# Substitutions in a nanobody against GDP-mannose pyrophosphatase

The target is GDP-mannose pyrophosphatase from Verrucomicrobiota.

Target sequence: MSVPALWNLTQENLHAPCVVFDVYKEHFKHPTDGREGDFYVAHAPDWVTVVPVTRDGKIILVRQFRFGIRRLSWEFPGGVIDEGEDFLRAAARETAEETGFTGDAPVPLGSAAANPAIFNNRCRFVLIENCVRTTETHFDANEEIEMKLATPQETLDIARRGEMEHALMLAALAKAVLLRPQLFAR

Starting nanobody, numbered sequentially: QVQLQESGGGSVQAGGSLRLSCVASGSIRSIDLMDWYRQAPGKQRELVAGIFDSGIANYGDFVKGRFTISRDNAKNTVYLQMDSLKPEDTAVYYCAALITTDGGIARIYWGHGTQVTVSS

Backbone model:
Amino acid sequence: MSVPALWNLTQENLHAPCVVFDVYKEHFKHPTDGREGDFYVAHAPDWVTVVPVTRDGKIILVRQFRFGIRRLSWEFPGGVIDEGEDFLRAAARETAEETGFTGDAPVPLGSAAANPAIFNNRCRFVLIENCVRTTETHFDANEEIEMKLATPQETLDIARRGEMEHALMLAALAKAVLLRPQLFAR
Amino acid sequence: QVQLQESGGGSVQAGGSLRLSCVASGSIRSIDLMDWYRQAPGKQRELVAGIFDSGIANYGDFVKGRFTISRDNAKNTVYLQMDSLKPEDTAVYYCAALITTDGGIARIYWGHGTQVTVSS
């Protein structure tokens, strides 16, 4: 028996509520050979990552502290999709909230599982073109949120140098390169 | 450090014109974007116009072709030519810019504002 099987979820119980995600203890059974086991799975909402391109062809990046790794990371803007919210609307909303930019109707670039070994959520990737600044952002003296308008080549260089610490930012970049290669053809 | 200084505000009668200027000074490597915002009493601050270093510009919907933004990259200066002014254009006008300093830090900086008053 050399091929992976689809195990069946037979029971799940809440193990730990963690505010932004919940950990479940999930019981699985192998379909044919009687193996069973408990696995801890984090349940979290889906979220969106946006590749926002300015009207003059630059990519809007933000830099933020990531508590899980205690480091700063260059990232595309994005956030959690609210309950009942269309993900394309969430993409436009998060871009405006985090950067003050708005653009054309959002275009999907696909999705990926956030961390399928232990999380059940997905990230939706979205392109927004022809972005211009239409609202202010607000920074107080103690908040350090950096925003950069990077050329497509500069964005690739940031990724190459390891300055995008979040794996799904690299996935969003890969989707953009694969589905909009003309943006990166310089 | 980095400072933005507006000038050119004042009082004018409806139908008149004003030209605002904003100069960025200090340890500046580049300025990617320069904007004009305005805030009337009791209202939220709103975008009037923005211009990228490429010269590509955008305007708030209420502008309706009456204002023109331009910039002089050599002088780190943005201008707002305001024509056909209306009493509802009365506000404090603020310059804002996305500036990368010599240290490589990119941030949005704000000026202190200049008053524009349009009389009927």

Every structure and binding verdict here comes from computation rather than measurement.

## Step 1

Q: The binder's Thr100, in CDR3, has no steady target contact. Should I prioritize T100E?

A: No, predicted binding falls, and the starting design remains the current lead. Glu100 forms a salt bridge with target Lys148, but losses include the binder's Asp32 bridge to target Lys58 and its Ala106 backbone hydrogen bond to target Glu146. These probably outweigh the new charge pair.

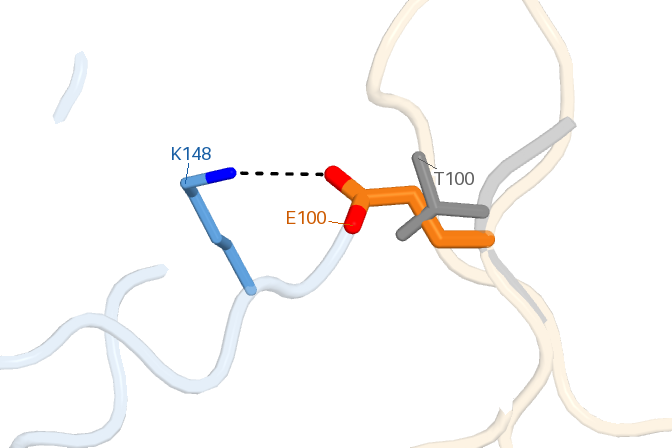
T100E is shown with the old side chain gray, the new one orange and target Lys148 blue. Only one of the repeated predictions is pictured each time, with dashes for its possible hydrogen bonds; only those that persist from model to model count as bonds in the text.

## Step 2

Q: In the binder's CDR3, Ile99 and Thr100 lack steady contacts, while Ile105 grazes target Glu146. Is combining I99A, T100E and I105T a good idea?

A: Good idea: predicted affinity rises, and all three carry forward. Glu100 again pairs with target Lys148, while target Met147 gains packing from binder Leu98 and a backbone-to-backbone hydrogen bond with binder Ala106. Since T100E alone fares worse, one or both smaller side chains may help the loop settle against this strand.

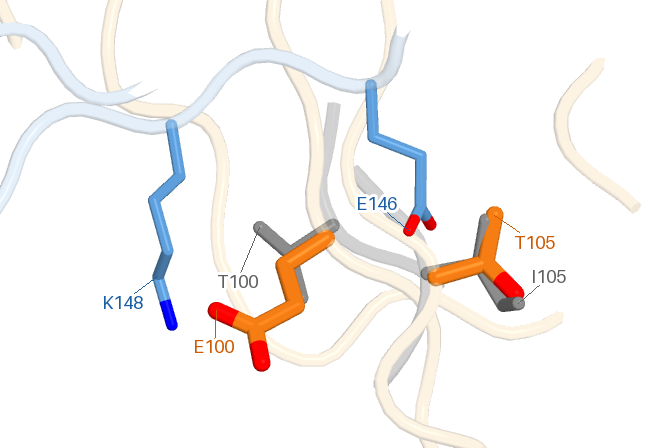
T100E and I105T appear beside target Glu146 and Lys148.

## Step 3

Q: Binder Asn58 rests against target Val132 and hydrogen-bonds to the Arg133 backbone; binder Ile108 contacts target Arg133 and Met147. What is predicted for N58F with I108M?

A: Improvement. This becomes the current lead. Phe58 trades the hydrogen bond for packing against target Val132 and Arg133, and Met108 lies against Arg133. Binder Asp32 gains a hydrogen bond to the target's Leu149 backbone, and binder Leu98 reaches target Lys148. This step alone cannot assign the credit.

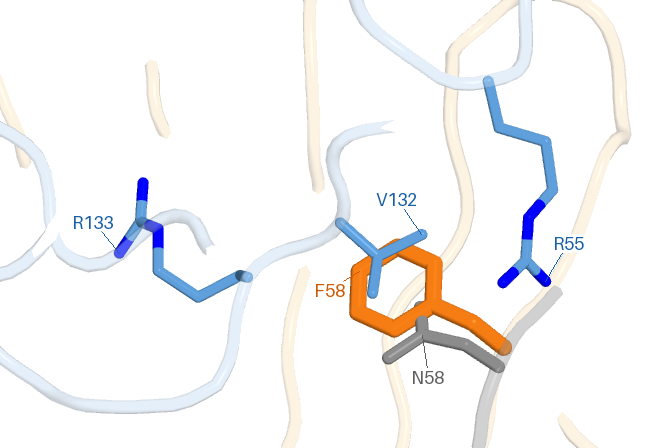
N58F is shown with target Arg55, Val132 and Arg133.

## Step 4

Q: Binder Asp32, in CDR1, touches target Leu149 and hydrogen-bonds to its backbone. Does D32W deserve priority?

A: Not particularly; predicted binding is about unchanged, so Asp32 stays. Trp32 keeps both interactions and adds packing against target Lys148, which binder Leu98 loses. The exchange may simply cancel out.

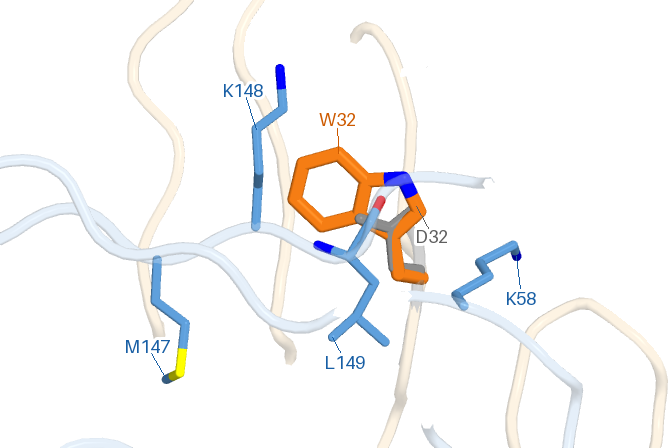
D32W appears with target Lys58, Met147, Lys148 and Leu149.

## Step 5

Q: Binder Leu33, in CDR1, sits against target Phe101 and Arg133. Is L33D a good idea or a bad one?

A: A bad one: modelled binding drops, and Leu33 stays. Asp33 forms a salt bridge with target Arg133, but the leucine's packing disappears, as do the hydrogen bonds from binder Tyr37 to that arginine and from binder Asp32 to target Leu149. Nonpolar packing seems worth more here than another charge pair.

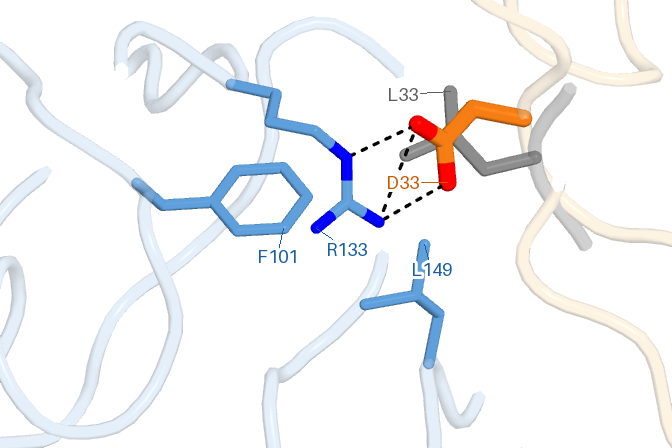
L33D is drawn with target Phe101, Arg133 and Leu149.

## Step 6

Q: Binder Ser54, in CDR2, hydrogen-bonds to target Asp56, and binder Leu98, in CDR3, lies along target Met147, Lys148 and Leu149. Briefly, what follows from S54R with L98Q?

A: A steep predicted decline, so neither is kept. The variant cannot be placed reliably, leaving its contacts unknown. Arginine may be too long for the serine's niche, or glutamine too polar for the leucine's.

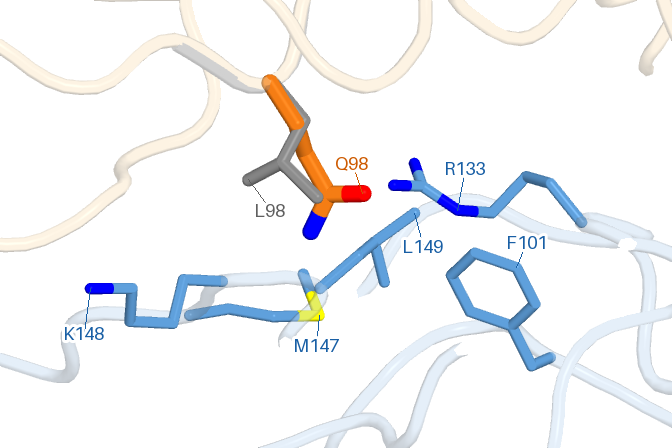
L98Q is overlaid on the earlier design's pose, with target Phe101, Arg133, Met147, Lys148 and Leu149.

## Step 7

Q: Binder Phe52, in CDR2, nestles among target Thr54, Asp56, Phe101, Val132 and Leu149, while binder Leu98 covers target Met147 through Leu149. Should I prioritize F52A with L98F?

A: No, expected binding falls sharply, and the current lead stands. No dependable arrangement emerges. Alanine could leave a hollow where the ring was, and phenylalanine could crowd position 98, but their effects cannot be separated.

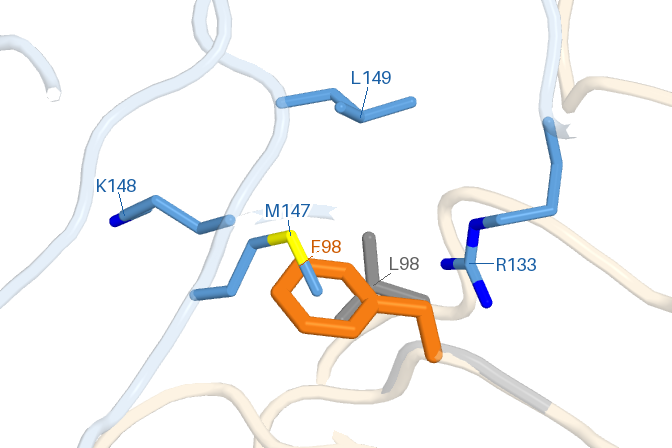
L98F is overlaid on the earlier design's pose, with target Arg133, Met147, Lys148 and Leu149.

## Step 8

Q: Binder Glu100 pairs with target Lys148 near the like-charged Glu154, and binder Arg107 brushes target Met147. E100D with R107F: good idea or bad?

A: Bad; computed binding drops a long way, and both are discarded. The binder's placement is uncertain. The shorter aspartate may struggle to reach the lysine, or exchanging arginine for a nonpolar ring may disturb CDR3.

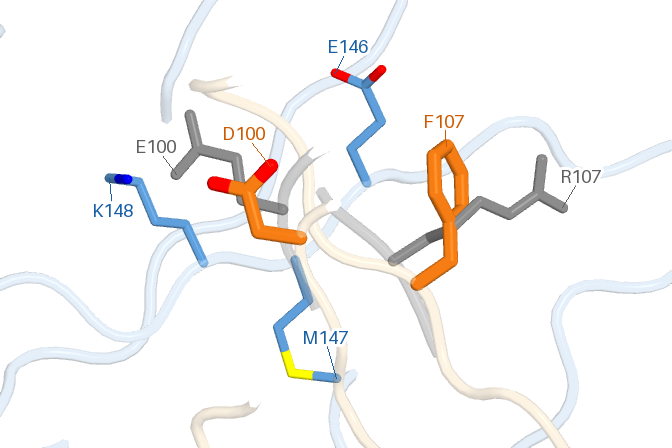
E100D and R107F appear with target Glu146, Met147 and Lys148.

## Step 9

Q: Binder Phe52 occupies the patch around target Phe101, and binder Leu98 meets target Met147 through Leu149. How would you sum up F52Y with L98F?

A: A large predicted decline, so neither carries forward. There is no trustworthy model of the contacts. L98F is shared with step 7 and is therefore suspect, though tyrosine's extra hydroxyl might also fit poorly.

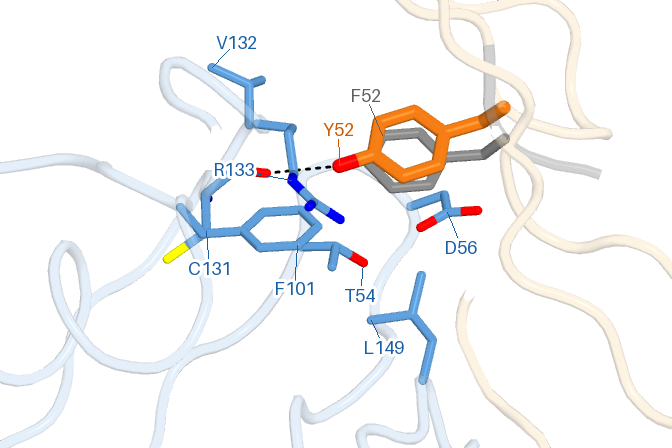
F52Y is shown among target Thr54, Asp56, Phe101, Cys131, Val132, Arg133 and Leu149.

## Step 10

Q: Binder Phe58, in CDR2, leans on target Val132 and Arg133. Is F58M worth prioritizing?

A: No, predicted binding falls steeply, and the current lead is retained. The complex is too uncertain to read. Perhaps flexible methionine offers neither phenylalanine's flat face nor the original asparagine's hydrogen bond.

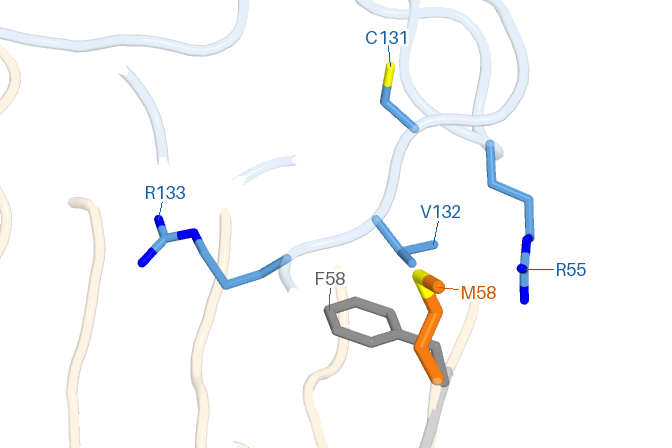
F58M is overlaid on the earlier design's pose, with target Arg55, Cys131, Val132 and Arg133.

## Step 11

Q: The binder's Asp32 hydrogen-bonds to the target's Leu149 backbone, Thr105 skims target Glu146, and Met108 touches target Arg133. Are D32E, T105Y and M108I a good idea together?

A: Bad idea; modelled binding drops heavily, and none is kept. Glu32 touches target Leu149 without the hydrogen bond, Tyr105 and Ile108 keep their predecessors' contacts, and binder Leu98 loses target Lys148. These modest changes do not explain so large a drop.

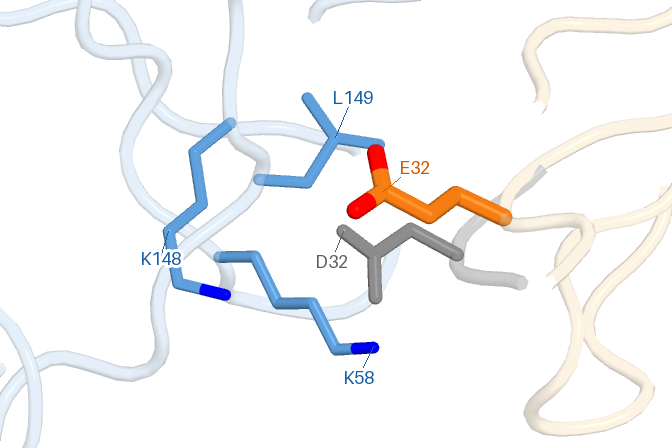
D32E appears beside target Lys58, Lys148 and Leu149.

## Step 12

Q: Binder Phe58 lies against target Val132 and Arg133. What verdict describes the prediction for the reversion F58N?

A: Improvement. This is now the current lead. Asn58 touches target Val132 and regains its hydrogen bond to the Arg133 backbone. That apparently outweighs losing binder Asp32's hydrogen bond to target Leu149 and binder Leu33's contact with target Phe101. The design now differs from the step 2 lead only by I108M, which isolates methionine as beneficial, although the contacts do not show why.

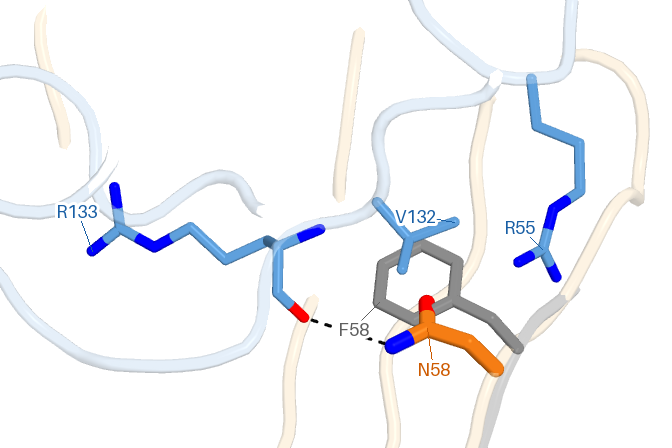
F58N is drawn with target Arg55, Val132 and Arg133.

## Step 13

Q: Binder Phe52 fills the patch around target Phe101, and binder Asp53 forms a salt bridge with target Lys58 near the like-charged Asp56. Should I prioritize F52L with D53A?

A: No, expected binding falls greatly, so both are dropped. Leu52 reaches only target Asp56 and Phe101, Ala53 has no steady contact, and binder Met108 loses target Arg133. Any relief from charge repulsion seems too small to repay the lost packing and salt bridge.

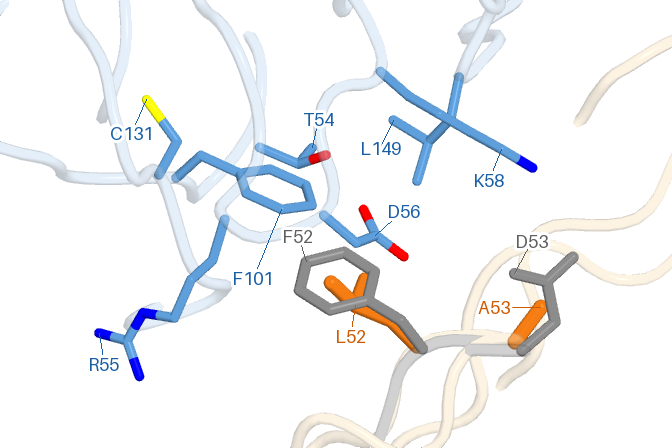
F52L and D53A appear with target Thr54, Arg55, Asp56, Lys58, Phe101, Cys131 and Leu149.

## Step 14

Q: Binder Leu98 contacts target Met147 and Leu149, and binder Thr105 just reaches target Glu146. Is L98K with T105R a good idea?

A: No, predicted affinity plunges, and the current lead stands. The variant has no reliable placement. Putting lysine's charge against two nonpolar side chains is a plausible cost, though the arginine may contribute.

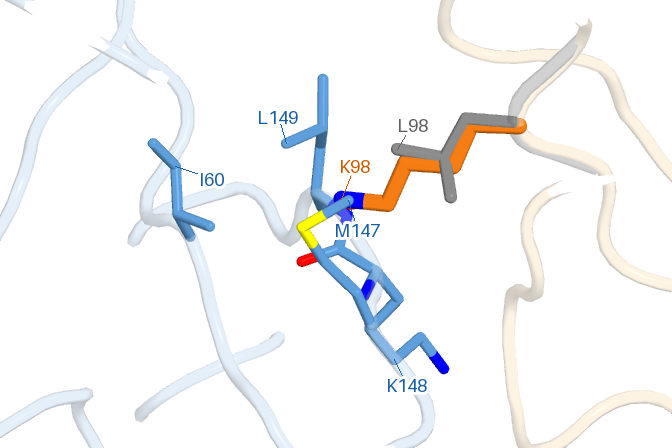
L98K is overlaid on the earlier design's pose, with target Ile60, Met147, Lys148 and Leu149.

## Step 15

Q: Binder Asn58 hydrogen-bonds to the target's Arg133 backbone, and binder Gly104 lightly touches target Arg63 and Glu146. In short, what comes of N58S with G104Y?

A: A severe decline in computed binding; neither is kept. The new contacts cannot be established. Serine may be too short for the hydrogen bond, and tyrosine may restrict a loop that relies on glycine's flexibility.

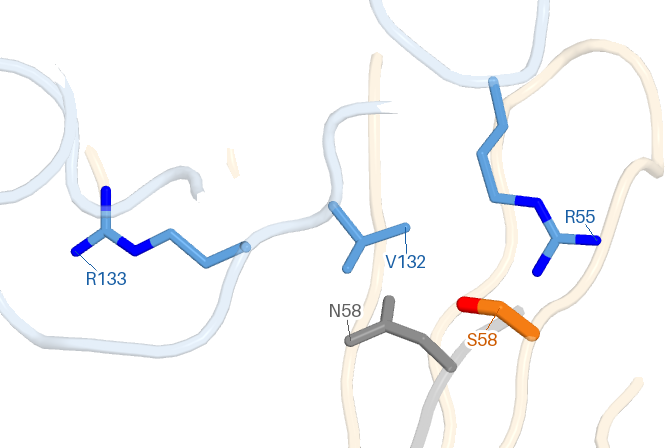
N58S is shown with target Arg55, Val132 and Arg133.

## Step 16

Q: Binder Ser54 hydrogen-bonds to target Asp56, and binder Arg107 grazes target Met147. Should S54L with R107H be a priority?

A: No, predicted binding is far weaker, so both are set aside. The model settles on no convincing complex. Leucine cannot replace serine's hydrogen bond, but position 107 also changes, as in step 8, so either could be responsible.

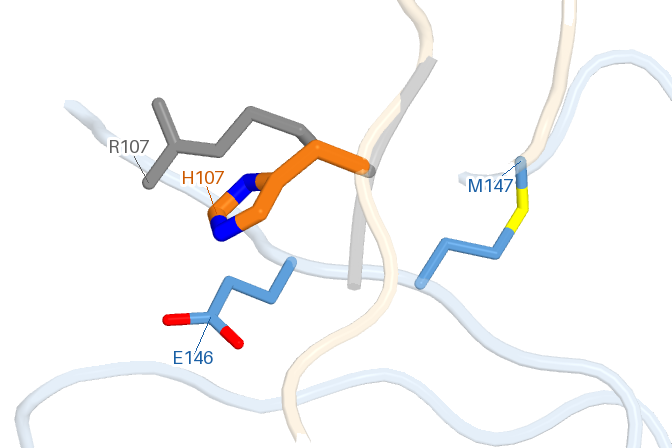
R107H is overlaid on the earlier design's pose, with target Glu146 and Met147.

## Step 17

Q: The binder's Asp53 pairs with target Lys58, its Asn58 bonds to the target's Arg133 backbone, and its Ala106 backbone bonds to target Glu146 and Met147. D53H, N58L and A106H: good idea or bad?

A: Bad; modelled binding drops sharply, and none is adopted. With the geometry unresolved, the cause is uncertain. Two side chains lose their usual polar groups, and histidine at 106 may crowd the closely approaching backbones.

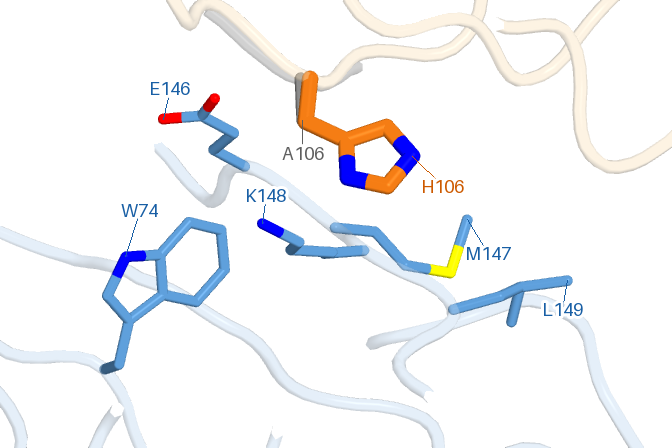
A106H appears with target Trp74, Glu146, Met147, Lys148 and Leu149.

## Step 18

Q: Binder Asn58 touches target Val132 and hydrogen-bonds to the Arg133 backbone. What is the short verdict on N58V?

A: A large predicted decline, so Asn58 stays. No credible binding arrangement is found. Valine's branched, nonpolar side chain cannot make the hydrogen bond and probably packs too little to compensate.

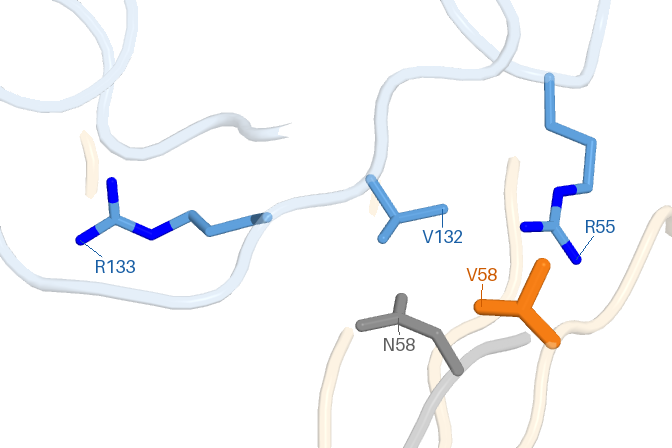
N58V is drawn with target Arg55, Val132 and Arg133.

## What this target wants from a binder

The best design comes from step 12. It carries I99A, T100E, I105T and I108M, and is predicted to bind far better than the start, with a confidently modelled interface.

Final sequence: QVQLQESGGGSVQAGGSLRLSCVASGSIRSIDLMDWYRQAPGKQRELVAGIFDSGIANYGDFVKGRFTISRDNAKNTVYLQMDSLKPEDTAVYYCAALAETDGGTARMYWGHGTQVTVSS

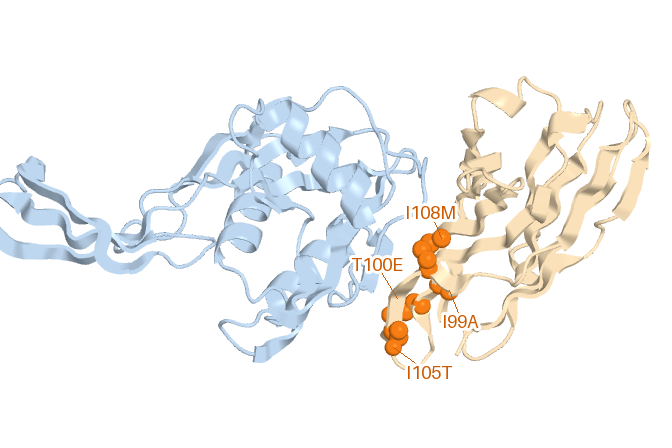
The whole final complex shows the target in pale blue, the binder in pale orange and the side chains that differ from the start as orange spheres.

In CDR2, the predictions favor Phe52 on the patch around target Phe101, supported by polar partners: Asp53 for target Lys58, Ser54 for target Asp56 and Asn58 for the target's Arg133 backbone. The evidence is cleanest at binder position 58, where asparagine beats phenylalanine, and methionine and valine trail far behind.

In CDR3, they favor Leu98 against target Met147 and Leu149, Met108 against target Arg133 and Met147, and a small Ala106 whose backbone bonds to the target strand. Glu100, paired with target Lys148, is favored in company with Ala99 and Thr105, but not alone.

Elsewhere, binder position 33 prefers leucine to aspartate, while position 32 tolerates tryptophan. The framework's Tyr37, Arg45, Leu47 and Trp110 line the target loop from Arg133 to Glu136 but remain untested.

The predictions argue against gaining a salt bridge at the expense of existing packing and hydrogen bonds. They also discourage replacing binder Phe52, Asp53, Ser54, Leu98 or Arg107, although that caution rests entirely on combined substitutions.